The target is a bacterial acylphosphatase: MQHVHLLVKGRVQGVGFRFSAQQKAKEFNITGWVRNRNDGSVEIEAEGQDEDMTSFIEAIKQGPSPYAKITDVDIDEASTLEGYKAFDIK

The starting nanobody, numbered sequentially along its chain, is: QLQLVESGGGLVQAGGSMRLSCAASGSIRFYVIGWHRQAPGKQRELVAAINVRRTEYDDSVKGRFTISRDNTKNTVYLQMNSLKVEDTAVYYCARALSWNYPPDYWGQGTQVTVSS

All structures and outcomes here are computational predictions, and none has been tested experimentally.

The first variant is N100D/Y101R, in CDR3. Binder Asn100 has no steady contact, and Tyr101 only grazes target Lys61, Ile70 and Thr71. The short version: likely better binding, and this becomes the working design. Asp100 stays off the target, while Arg101 hydrogen-bonds to the Ile70 backbone. Arginine's long reach and affinity for carbonyl oxygens may explain the gain, although the swaps are not tested separately.

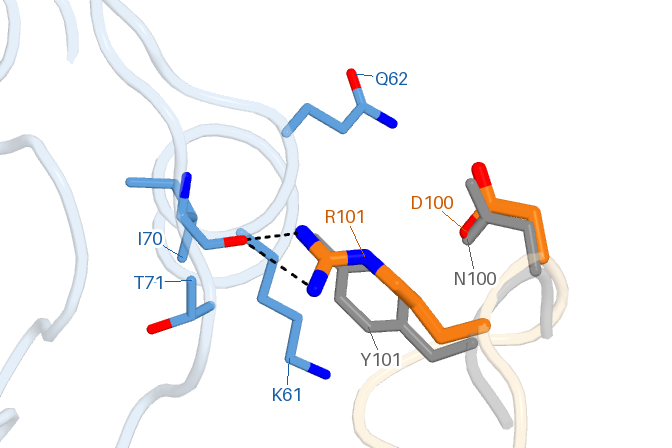
N100D/Y101R, old side chains gray and new orange, with target Lys61, Gln62, Ile70 and Thr71 in blue. Dashes in these pictures mark polar contacts in a single prediction; some don't hold up in repeat predictions, and the text doesn't count them.

Y31K/L97A replaces binder Tyr31, which hydrogen-bonds to the backbone of target Val73 and Ile75, and binder Leu97, which lies against target Lys61, Asp72 and Val73. The variant's predicted affinity drops sharply. No reliable binding mode emerges, perhaps because flexible lysine and small alanine cover this target strand poorly.

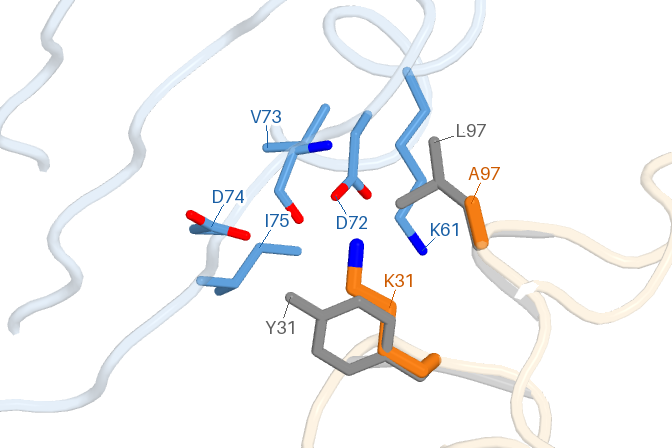
Y31K/L97A overlaid on the earlier pose, with target Lys61, Asp72, Val73 and Ile75.

Y31W/R53Y/D104L changes the same tyrosine, along with binder Arg53, which contacts Thr54 and Ser55 on a target helix, and binder Asp104, which sits near the like-charged target Asp72. With these swaps, affinity will probably fall steeply. The binder cannot be placed with confidence; any relief of charge repulsion seems outweighed by disturbing the other two sites.

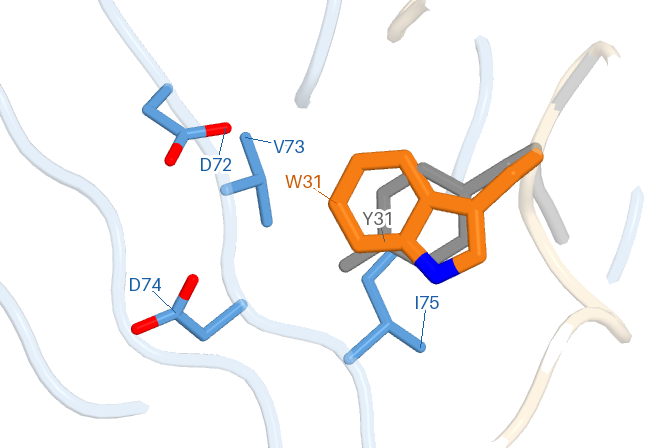
Y31W overlaid on the earlier pose, with target Asp72 through Ile75.

In F30Y/N51S/V52D, binder Phe30 starts out nestled among target Val4, Met53, Ile57, Ile75 and Glu77. Binder Asn51 has no steady contact, and Val52 brushes target Thr54. In short, binding is likely about unchanged, and the swaps are not kept. Tyr30 preserves the packing and hydrogen-bonds to target Gln2, Asp52 bonds to Thr54, and binder Arg53 bonds to the target Glu51 backbone. These bonds may only repay the cost of stripping water from polar groups.

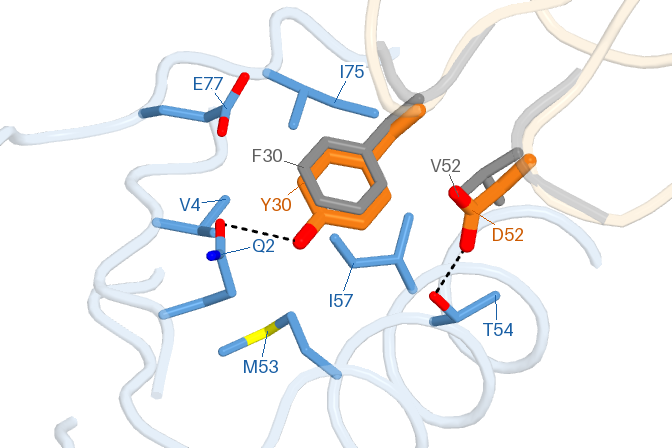
F30Y/V52D with target Gln2, Val4, Met53, Thr54, Ile57 and Ile75.

R29N/R53T removes two binder arginines: Arg29, salt-bridged to target Glu77, and Arg53, which rests on target Thr54 and hydrogen-bonds to Ser55. Modelled affinity decreases greatly. The pose is uncertain, but short neutral side chains presumably supply neither the charge nor the reach these contacts need.

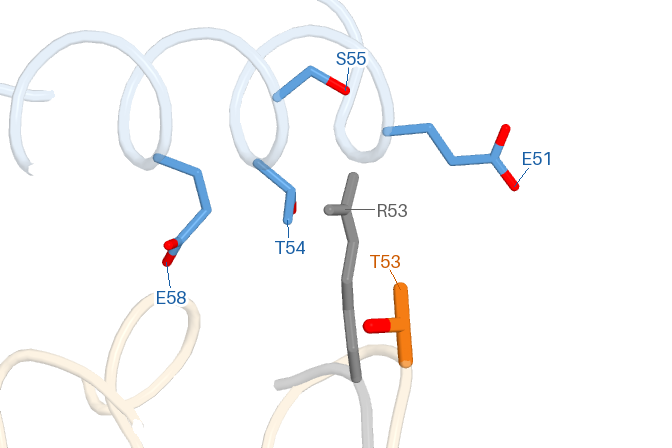
R53T with target Glu51, Thr54, Ser55 and Glu58.

R53H/R101W puts rings in place of the arginines that hydrogen-bond to target Ser55 and the Ile70 backbone. Here affinity will probably decrease substantially. His53 still touches target Thr54 and Trp101 lies on target Ile70 and Thr71, but both hydrogen bonds vanish, as does the packing of binder Arg29 against target Glu77. Surface contact appears a poor substitute for these polar bonds.

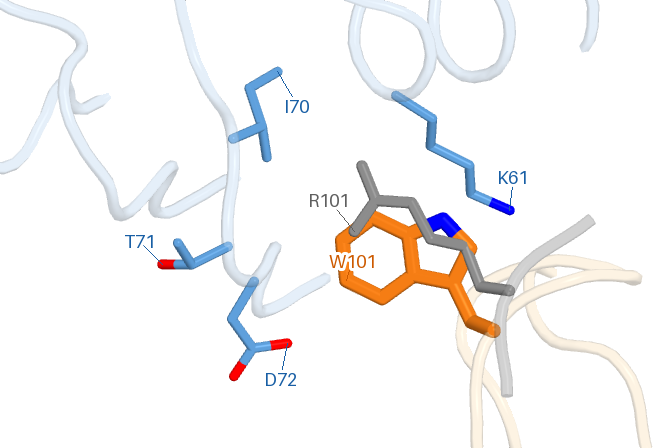
R101W with target Lys61, Ile70, Thr71 and Asp72.

F30I/R95Y alters binder Phe30, in the hydrophobic patch around target Val4, Ile57 and Ile75, and binder Arg95, which just reaches target Asp72. The short version: likely much worse binding. No dependable pose results. Isoleucine may fill the patch less well than a ring, and tyrosine removes a positive charge near an acid.

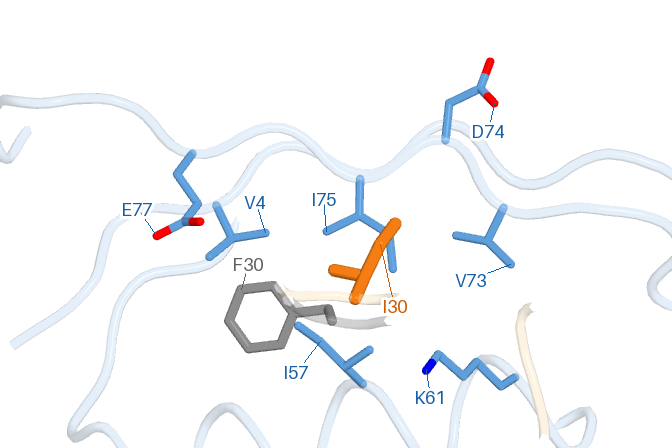
F30I overlaid on the earlier pose, with target Val4, Ile57, Lys61 and Ile75.

R29T/R101I exchanges the binder arginines that hold target Glu77 and the Ile70 backbone. The variant's computed affinity is far lower. Its placement is unresolved, plausibly because threonine cannot form the salt bridge and isoleucine has no side-chain hydrogen-bond donor.

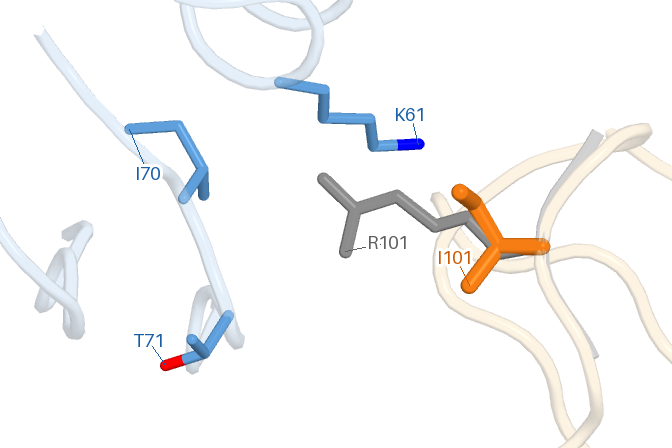
R101I overlaid on the earlier pose, with target Lys61, Ile70 and Thr71.

F30Y/V52P changes binder Phe30 in the hydrophobic patch and Val52, which lightly touches target Thr54. With this pair, affinity will probably increase, and both swaps enter the working design. Tyr30 again bonds to target Gln2, Pro52 only skims Thr54, and binder Ser27 now packs against target Glu77. Since F30Y brings no net gain alongside N51S/V52D, the CDR2 sequence seems to matter, with proline perhaps steadying the loop.

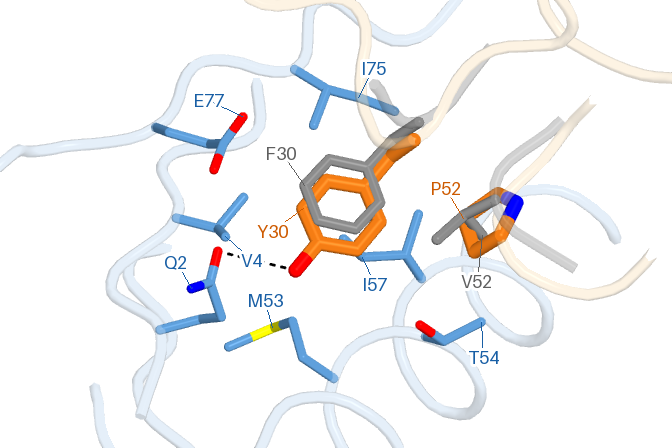
F30Y/V52P with target Gln2, Val4, Thr54, Ile57, Ile75 and Glu77.

Y30F/R53L/R101L affects the bond from Tyr30 to target Gln2, the contacts of Arg53, now including a salt bridge to target Glu51, and the bonds from Arg101 to the target Ile70 and Thr71 backbone. In brief, binding is likely far weaker. Phe30 stays in the patch without the Gln2 bond, Leu53 leans on target Thr54 and Glu58, and Leu101 finds no steady partner. Losing polar bonds in all three loops is the probable cause.

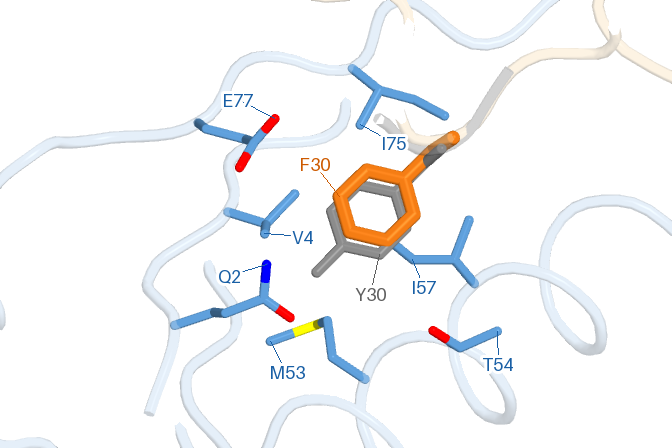
Y30F with target Gln2, Val4, Met53, Ile57 and Ile75.

I33M/P52D replaces binder Ile33, which has no steady target contact, and Pro52, at the edge of target Thr54. Predicted affinity decreases markedly. Met33 remains out of contact and Asp52 bonds to Thr54, but binder Arg53 lets go of target Thr54 and Ser55. Arg53 keeps those contacts beside Asp52 in F30Y/N51S/V52D, so the harm may depend on the surrounding residues.

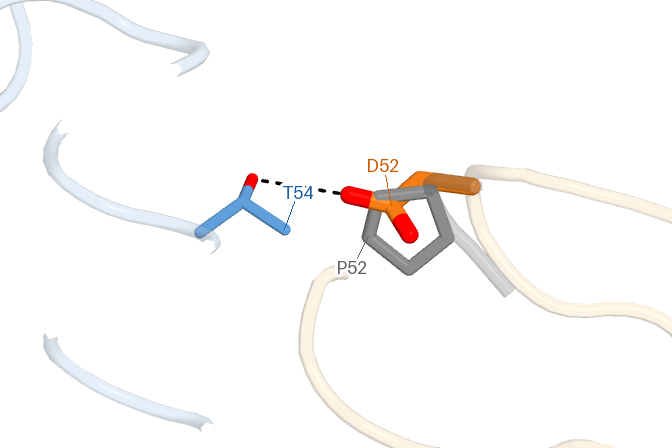
P52D with target Thr54.

Y31R/R53L changes the binder tyrosine on the target's Val73–Ile75 strand and the arginine on its Glu51–Ser55 helical turn. In this case affinity will probably drop a long way. The model settles on no clear pose. Arginine may not reproduce the ring's fit against Ile75, and leucine cannot pair with Glu51.

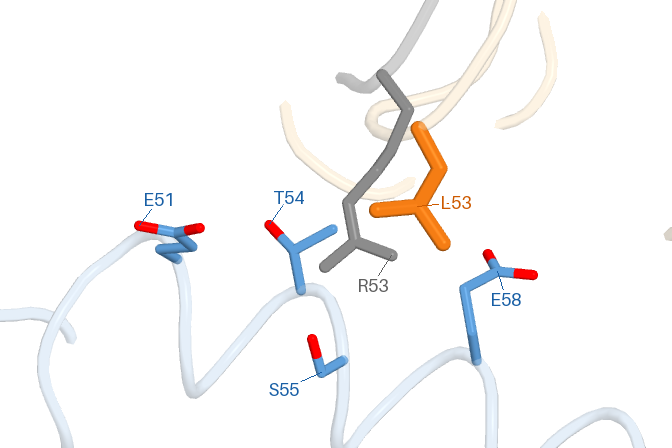
R53L with target Glu51, Thr54, Ser55 and Glu58.

Y31V/R101Y replaces two side chains that bond to target backbone, Tyr31 at Val73 and Ile75, and Arg101 at Ile70 and Thr71. The short version: likely much poorer binding. No trustworthy pose is found. The starting design docks with Tyr101, which casts more suspicion on valine, short and lacking a hydroxyl.

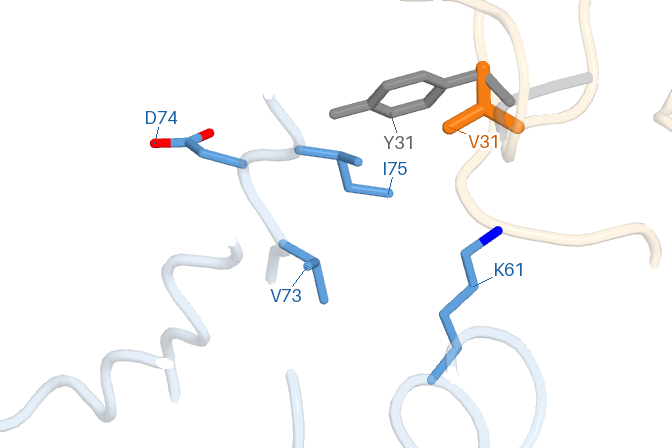
Y31V with target Lys61, Val73, Asp74 and Ile75.

Y30N/Y31N/R101L swaps both CDR1 tyrosines, which share target Ile75 as a packing partner, and the backbone-binding Arg101. The variant's expected affinity falls heavily. Its contacts cannot be assigned, but small polar asparagines probably leave the hydrophobic patch uncovered, while leucine cannot donate arginine's hydrogen bonds.

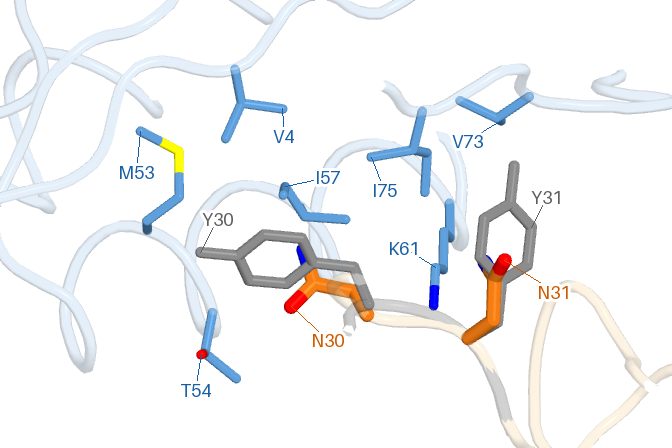
Y30N/Y31N overlaid on the earlier pose, with target Val4, Met53, Ile57, Val73 and Ile75.

R29Q/Y31D alters binder Arg29, which now bonds to target Gln2 as well as Glu77, and Tyr31 on the target strand. After these swaps, affinity will probably be far lower. The binding geometry is uncertain. Removing a positive charge and adding a negative one likely suits this acidic strand badly, on top of the lost ring.

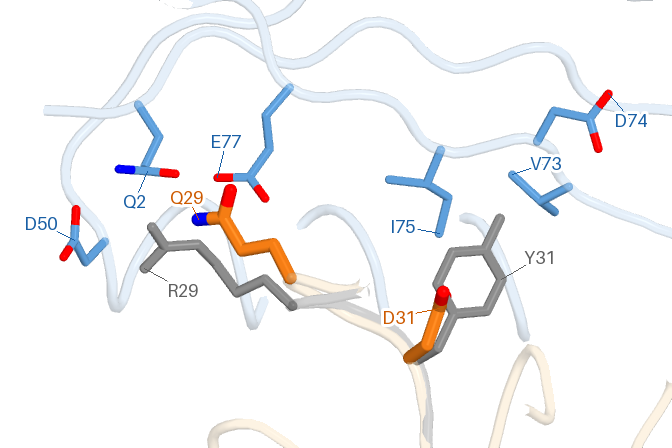
R29Q/Y31D overlaid on the earlier pose, with target Gln2, Asp74, Ile75 and Glu77.

I33M/N51D/A96R changes binder Ile33, Asn51 and Ala96, none in steady contact with the target. In short, binding is likely better, and the swaps join the working design. Met33 and Arg96 have no steady partners, and Asp51 sits near the like-charged target Glu58, so their own contacts do not explain the gain. It may be indirect: binder Arg95 now forms a salt bridge with target Asp72, and binder Arg29 packs against target Gln2.

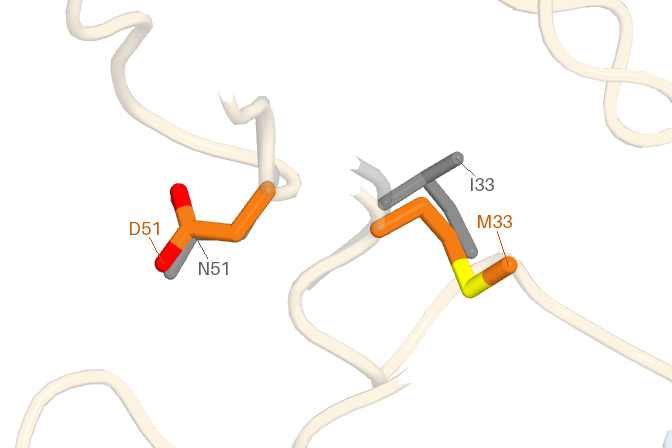
I33M/N51D, with no target residue close enough to draw.

The best design overall carries F30Y/I33M/N51D/V52P/A96R/N100D/Y101R, has a confidently modelled interface, and is predicted to bind far better than the start: QLQLVESGGGLVQAGGSMRLSCAASGSIRYYVMGWHRQAPGKQRELVAAIDPRRTEYDDSVKGRFTISRDNTKNTVYLQMNSLKVEDTAVYYCARRLSWDRPPDYWGQGTQVTVSS

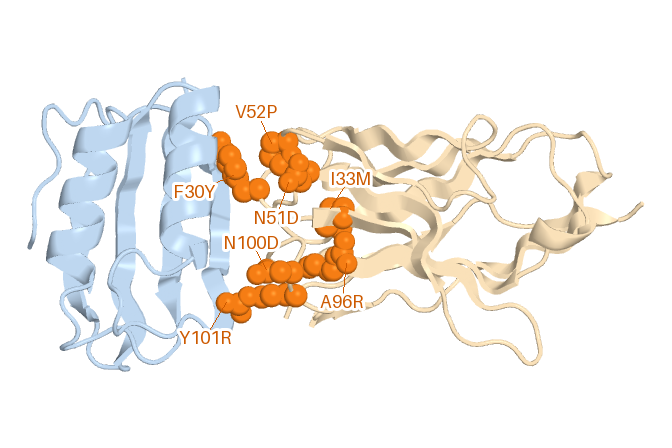
The final complex, target pale blue and binder pale orange, with side chains changed from the start as orange spheres.

The predictions favor two aromatic residues in CDR1. Binder Tyr30 covers target Val4, Met53, Ile57 and Ile75 while bonding to Gln2, though phenylalanine also fits, and binder Tyr31 bonds to the target Val73 and Ile75 backbone. Binder Leu97 adds packing on target Lys61, Asp72 and Val73. Around this core they favor binder arginines: Arg29 for target Glu77, Arg53 for target Glu51 and Ser55, Arg95 for target Asp72, and Arg101 for the target Ile70 and Thr71 backbone. Proline suits binder position 52, and residues just outside the interface are worth varying.

The predictions disfavor giving up either ring or trading those arginines for neutral side chains. Every variant replacing Arg29, Tyr31, Arg53 or Arg101 is predicted to bind far worse, although each carries several swaps, so individual contributions remain inferences.